The binder covers a patch on a CobQ/CobB/MinD/ParA nucleotide binding domain-containing protein, formed by a short strand, one face of a helix and the surrounding loops. The patch is largely hydrophobic, with acidic residues along its rim. All structures and outcomes here come from a model's predictions, and none from experiment.

The target sequence: MRVYGITNVKGGSGKTHATVHLAYHAAQQGQRVAVLDLDPTRQSVNWIEIAGLGLPAMALDIKQDDLEAYITQLRGDGDFDAIFIDTPANDRDATLETLLVSDVALIPVGVGTSDTGMLGTTERQVKRALQLRPDLKPFILINRAKFAPARERETEAECAKTGIPVLHNRIPLRGNYQAAAGKTPASEHYADVWNEVNA

The starting design, an 80-residue minibinder: RKSLEEKLDEAERLVRESEPDSEEEREKRERVLELIEEIRKGEVSSPQTVPLRFKVEGKNVDIFIFAYGKKVIVLIFKKR

The two are predicted to dock like this:
Amino acid sequence: MRVYGITNVKGGSGKTHATVHLAYHAAQQGQRVAVLDLDPTRQSVNWIEIAGLGLPAMALDIKQDDLEAYITQLRGDGDFDAIFIDTPANDRDATLETLLVSDVALIPVGVGTSDTGMLGTTERQVKRALQLRPDLKPFILINRAKFAPARERETEAECAKTGIPVLHNRIPLRGNYQAAAGKTPASEHYADVWNEVNA
Amino acid sequence: RKSLEEKLDEAERLVRESEPDSEEEREKRERVLELIEEIRKGEVSSPQTVPLRFKVEGKNVDIFIFAYGKKVIVLIFKKR
Repeated sequence: MRVYGITNVKGGSGKTHATVHLAYHAAQQGQRVAVLDLDPTRQSVNWIEIAGLGLPAMALDIKQDDLEAYITQLRGDGDFDAIFIDTPANDRDATLETLLVSDVALIPVGVGTSDTGMLGTTERQVKRALQLRPDLKPFILINRAKFAPARERETEAECAKTGIPVLHNRIPLRGNYQAAAGKTPASEHYADVWNEVNA
Repeated sequence: RKSLEEKLDEAERLVRESEPDSEEEREKRERVLELIEEIRKGEVSSPQTVPLRFKVEGKNVDIFIFAYGKKVIVLIFKKR
């Protein structure tokens, strides 16, 4: 069983979109998939239900539920090949707890966001998790990419400073619309991200 | 490595041993028991996800039942 933590301390970075798209794609590839939604807004669980995606999805309260205990039991039960974890925004502790149980961390970062300081906070949590879990494989996913080369280069340069590997594949701006939430995922860009992360 | 039938038996036992504190919890308990019986008979006609948190002997137990077409998954979490 492989655990995919979708995390960034910054809100609005595309965590829910990446979670639902990647989980659905993995299931279409024949994997047995579950989603853990740690966000109080429950956007991943609600999306899966509204769109009728047929994915097992569990809403957990990170402050009351022991995430590590849930993951340990899911590994022991052997019902799933992949677990996707959607993290709450603005919660450094939930970010770290997710990283500590993850095999892969995917960190969505938006082009044209003004809050690159939250990237520094996420970087610190990744580095702390790597000290405890050196087998963790973290990746930055740049999203909301468009034909704005100077802003995209700036975002790439900030991501490179973290020392966290940056995925070659990007998510375009229109693929990140919240208005697409609750629809069946069909983005080839997330299929490419899936293949790159598992290469 | 419990079979689906073994997991259904355990879920049913835990639900019958629970002590619901409200009418809403009693209705959820009854719905879970009906769903388990429908699964055993192969009569589940629509997608169902039933999250249930309750107490057995003062300890929290979470039961998740996912029934989608012919796929059935039962998860039981016993907490301290």

At the start, the binder's second and third strands lay hydrophobic side chains across target residues Gly54, Pro56, Ala57, Met58, Tyr70, Gln73, Leu74 and Phe80. Each step makes swaps in the baseline, the best binder so far, and is compared with it.

## Step 1: position 62

What does D62H do on the second strand? Predicted binding is stronger, and the variant becomes the baseline. Binder Asp62 hydrogen-bonds to target Tyr70 but sits near the like-charged target Asp65. Histidine keeps the bond, packs against Tyr70 and removes the repulsion, which plausibly outweighs binder Lys79 losing its salt bridge to Asp65.

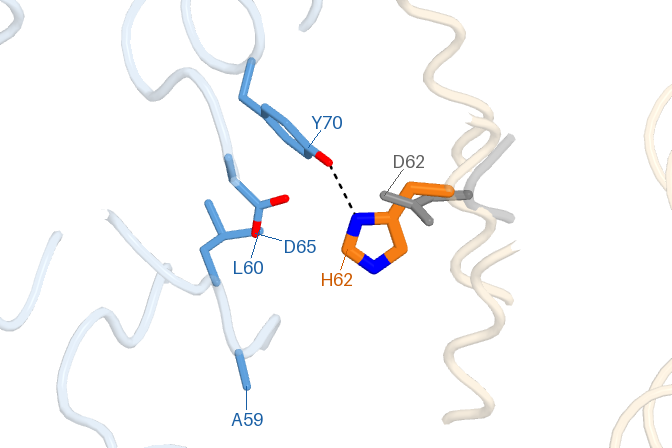
D62H near target Asp65 and Tyr70, with the old side chain gray, the new one orange and the target's residues blue. The close-ups each come from a single predicted structure, whose polar contacts are dashed; the text goes by what most predictions agree on, which may be fewer bonds.

## Step 2: positions 66 and 75

How do F66G and L75F fare together? They bring a large predicted loss. Binder Phe66 lies over target Gly54, Leu55 and Pro56, and glycine has no side chain to replace it. On the third strand, Phe75 reaches target Met58, Tyr70 and Gln73 but gives up Phe80, while binder Phe77 loses Met58 and Leu74. Either swap could be responsible.

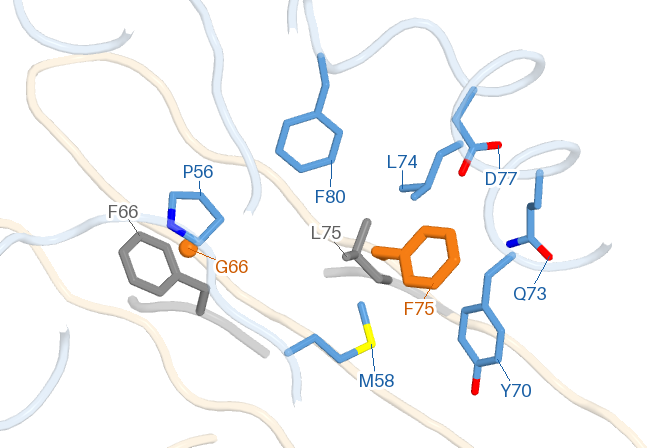
L75F and F66G with target Pro56, Met58, Tyr70, Leu74 and Phe80.

## Step 3: positions 1 and 77

What follows from R1N with F77D? Predicted affinity is far lower, and the model cannot place the binder reliably. In the baseline, binder Arg1 hydrogen-bonds to the backbone of target Asp77, and binder Phe77 nestles among target Met58, Tyr70, Gln73 and Leu74. A charge in that hydrophobic site is the likelier problem, though the swaps are not separated.

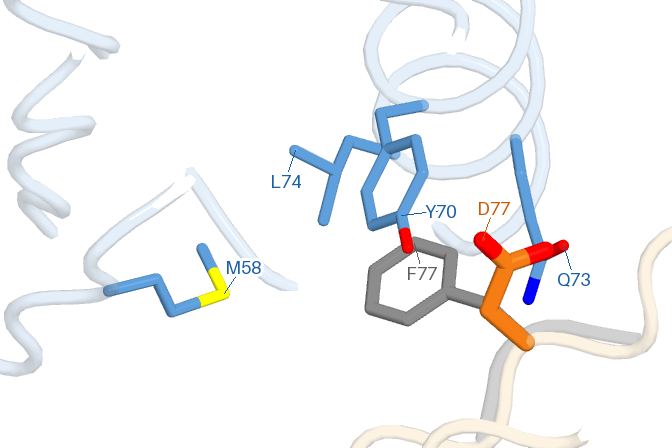
F77D laid onto the earlier pose, with target Met58, Tyr70, Gln73 and Leu74.

## Step 4: positions 53 and 73

What happens with R53G and I73M? Predicted binding is much weaker. Glycine removes the first-strand salt bridge from binder Arg53 to target Asp65, while Met73 keeps isoleucine's contact with target Phe80 and adds Asp79. Losing the arginine may be the main cost, even though binder Lys79 now pairs with Asp65.

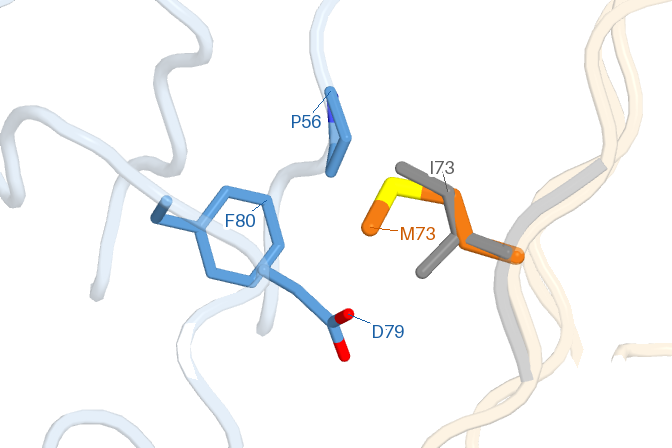
I73M beside target Pro56, Asp79 and Phe80.

## Step 5: positions 66 and 77

Where does F66G with F77T lead? The pair is expected to reduce affinity sharply. Binder Gly66 leaves the target's Gly54 loop without its ring, and Thr77 retains only target Tyr70 from phenylalanine's former neighbors. The pose shifts, and binder His62 loses its hydrogen bond. Together the aromatic rings probably help fix the binder's position.

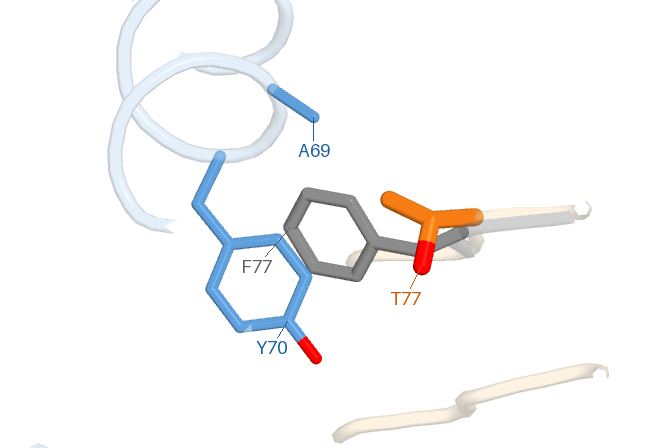
F77T near target Ala69 and Tyr70, with the old binder laid onto the new pose.

## Step 6: positions 53 and 64

What about R53K plus F64L? The predicted loss is large, and no dependable pose emerges. In the baseline, binder Arg53 pairs with target Asp65 and Phe64 rests on target Met58. The swaps preserve charge and hydrophobicity, so reach or shape may matter at one or both positions.

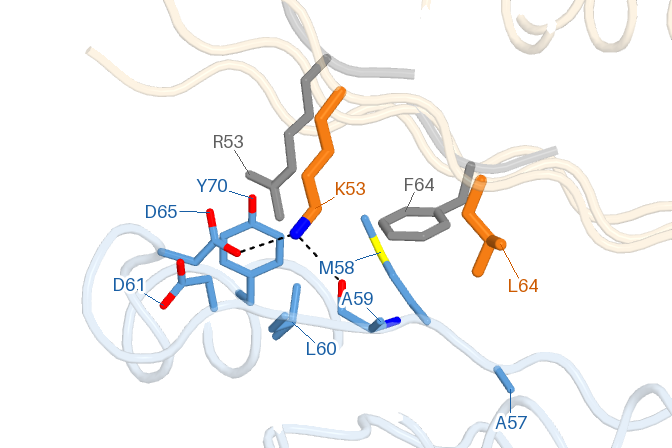
R53K and F64L near target Met58, Ala59, Asp65 and Tyr70.

## Step 7: position 66

What does F66Y change? Predicted affinity is lower. Tyrosine keeps phenylalanine's packing on target Gly54, Leu55 and Pro56 and adds a hydrogen bond to the Gly54 backbone, but binder Tyr68 loses its hold on Gly54. The new bond may not repay the cost of accommodating a hydroxyl.

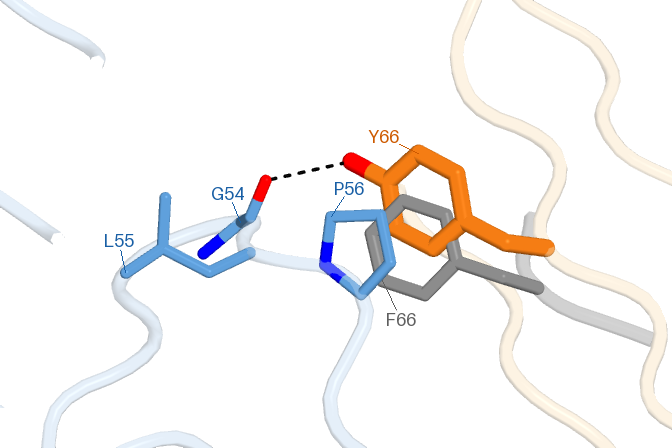
F66Y against target Gly54, Leu55 and Pro56.

## Step 8: position 64

How does the second strand respond to F64P? Predicted binding is far weaker. Proline still touches target Met58, but binder Phe66 slides from target Gly54 and Leu55 toward Ala57 and Met58. Proline lacks both the broad aromatic face and a backbone NH, so it probably covers less and distorts the strand.

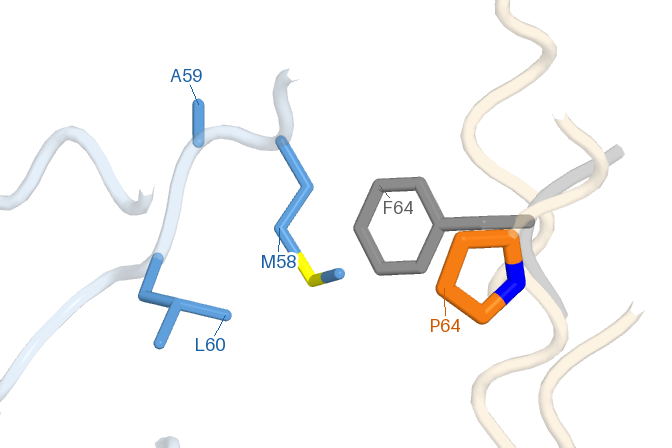
F64P beside target Met58, Ala59 and Leu60.

## Step 9: positions 49 and 68

What comes of T49Y and Y68H? The result is a predicted loss. On the first strand, binder Thr49 only grazes target Ala57, whereas tyrosine packs there and hydrogen-bonds to its backbone. His68, however, keeps little of Tyr68's contact with target Gly54. Thinner cover of that loop may outweigh the addition.

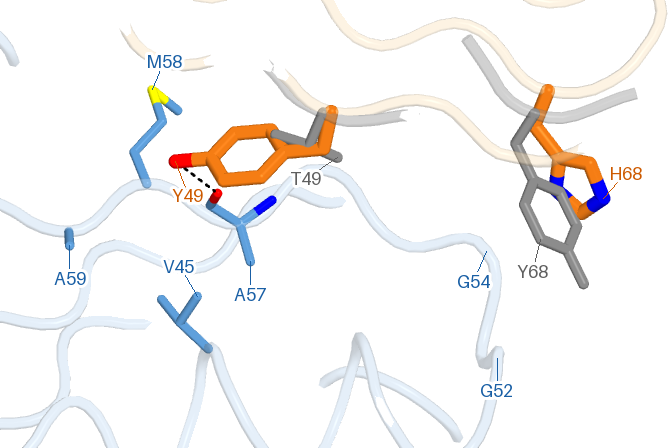
T49Y and Y68H near target Gly54, Ala57 and Met58.

## Step 10: positions 51 and 71

What is the effect of P51Q with K71R? They are expected to enhance affinity, and both enter the baseline. Neither old side chain contacts the target consistently. Now binder Gln51, on the first strand, packs against target Met58, and Arg71, on the third, against target Pro56. Both seem to extend the covered surface, so the credit cannot be divided.

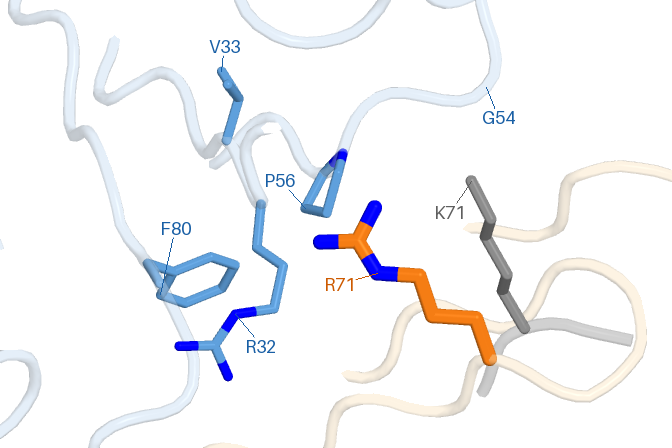
K71R near target Arg32, Gly54, Pro56 and Phe80.

## Step 11: positions 47 and 79

How do P47Y and K79Q compare? Predicted affinity is essentially unchanged, so neither is kept. In a binder loop, Tyr47 meets target Gly54 as proline does. Binder Lys79 only brushes target Gln64, while glutamine packs on target Asp66 and Tyr70 and hydrogen-bonds to the Asp66 backbone. Binder His62 loses target Met58, perhaps offsetting those additions.

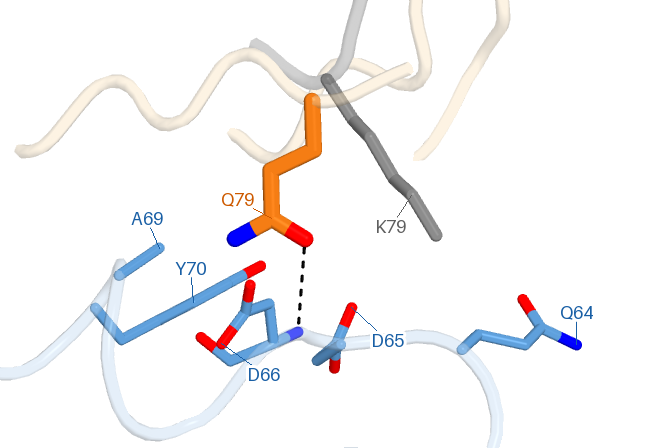
K79Q near target Gln64, Asp66 and Tyr70.

## Step 12: position 51

What does Q51M do? Predicted binding is weaker. Binder Gln51 lies against target Met58, whereas methionine settles on Ala59. This spot may suit a neutral polar tip, though the contacts alone do not explain the difference.

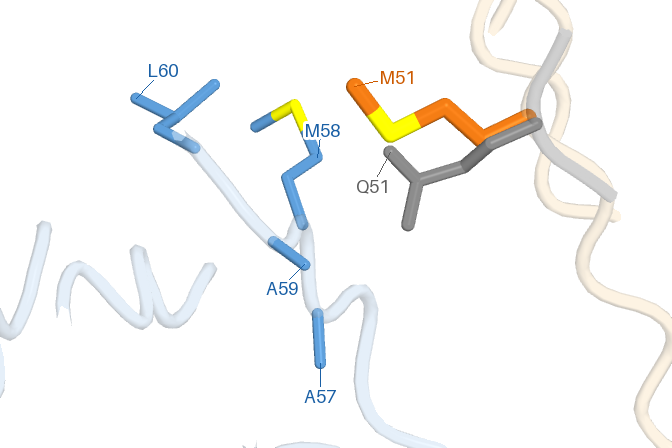
Q51M beside target Ala57, Met58 and Ala59.

## Step 13: positions 64 and 77

What happens when F64D joins F77L? Predicted affinity falls steeply, and the binder's placement becomes uncertain. Binder Phe64 now spans target Pro56, Ala57 and Met58 in the baseline, and Phe77 links Met58 to the target helix. A charge at one site and a smaller side chain at the other probably undermine this hydrophobic center.

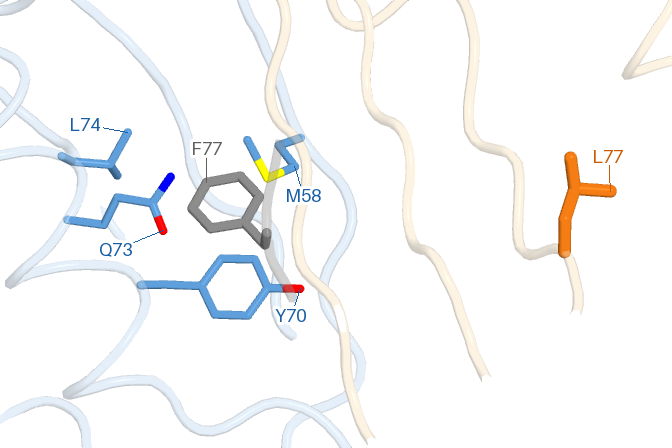
F77L laid onto the earlier pose, with target Met58, Tyr70, Gln73 and Leu74.

## Step 14: position 51

How does Q51R turn out? It gives a large predicted loss. Arginine trades glutamine's packing on target Met58 for a salt bridge to target Glu49, and binder Arg53 loses its hydrogen bond to the backbone of target Ala59. A second positive charge so close to Arg53 may unsettle it.

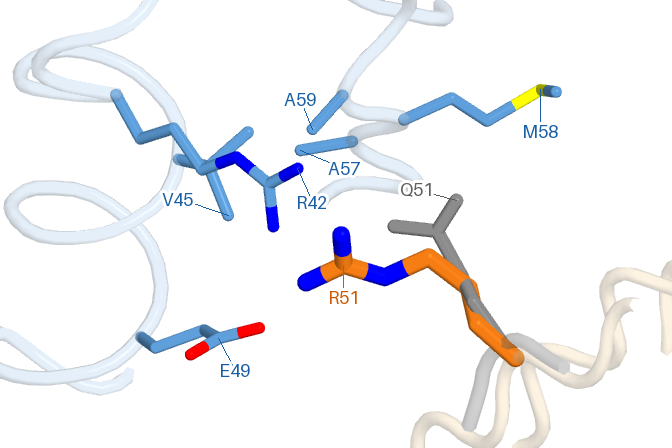
Q51R near target Glu49, Met58 and Ala59.

## Step 15: positions 7 and 76

What do K7S and I76S do? Predicted binding is much weaker, with no trustworthy pose. Lys7, on the binder's first helix, forms a salt bridge with target Asp79 that serine cannot make. Binder Ile76 hydrogen-bonds to target Gln73 through backbone, which serine could also do, so any cost there may come from destabilizing the third strand.

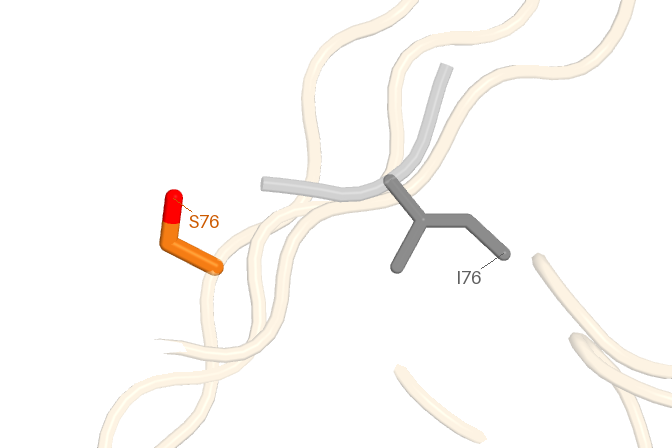
I76S laid onto the earlier pose, with no target residue close enough to be drawn.

## Step 16: positions 51 and 71

And Q51M combined with R71D? The pair is expected to reduce affinity greatly. Binder Met51 touches both target Met58 and Ala59, but Asp71 loses arginine's contact with target Pro56, and binder His62 leaves Met58. Since Q51M alone has a smaller predicted cost, the short, acidic side chain at 71 probably adds to it.

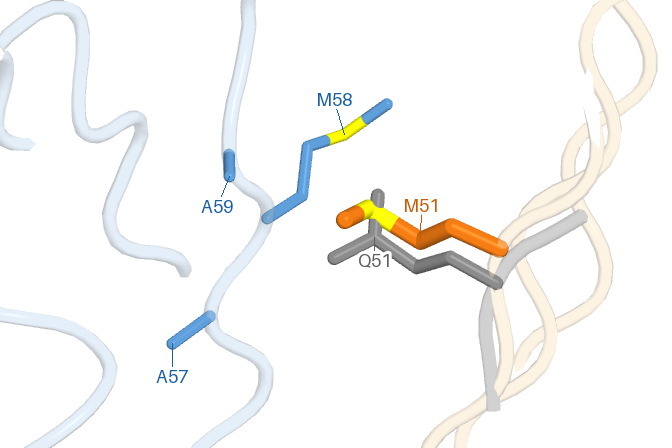
Q51M with target Ala57, Met58 and Ala59.

## Step 17: positions 41 and 73

What results from K41E and I73Y? There is a predicted gain, and both swaps are kept. Position 41, on the binder's second helix, has no lasting target contact either way. Binder Tyr73 retains isoleucine's packing on target Asp79 and Phe80 and also reaches Pro56, although binder Gln51 loses Met58. The wider ring is the likelier cause, but a charge effect from K41E remains possible.

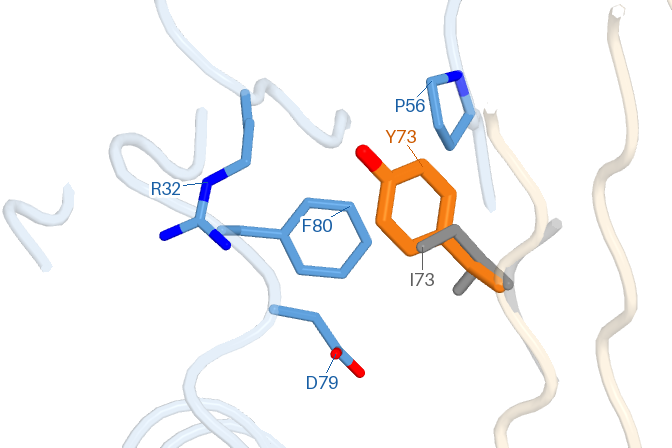
I73Y among target Arg32, Pro56, Asp79 and Phe80.

## What the target wants

The best design carries K41E, P51Q, D62H, K71R and I73Y. Its predicted binding is far stronger than the starting design's, and its interface is modelled with confidence.

The final sequence: RKSLEEKLDEAERLVRESEPDSEEEREKRERVLELIEEIREGEVSSPQTVQLRFKVEGKNVHIFIFAYGKRVYVLIFKKR

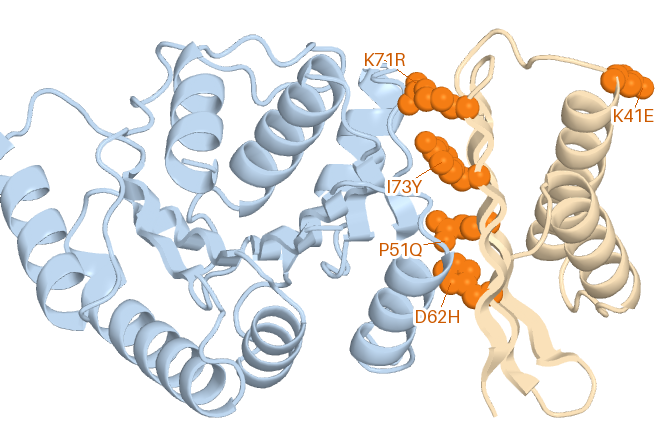
The final complex, with the target pale blue, the binder pale orange and side chains that differ from the start as orange spheres.

The predictions favor a broad aromatic face on the binder's strands: Phe64 and Phe66 over the target's Gly54 to Met58 stretch, Tyr68 on Gly54, and Phe77 between Met58 and the target helix. Binder Leu75 covers target Leu74 and Phe80, and Tyr73 bridges Pro56 and Phe80.

Around this center, they favor histidine over aspartate at binder position 62, and neutral glutamine over methionine or arginine at 51. Binder Arg53 and Lys7 pair with target Asp65 and Asp79, while Arg71 ends up hydrogen-bonded to the backbone of target Gly54. The preferences at 7, 53, 68, 71, 73, 75 and 77 rest on paired swaps and are less certain.

The predictions argue against shrinking or charging the central phenylalanines, placing proline at 64 or a hydroxyl at 66, and setting an acid beside target Asp65. An added hydrogen bond or salt bridge is not expected to help when it displaces existing packing.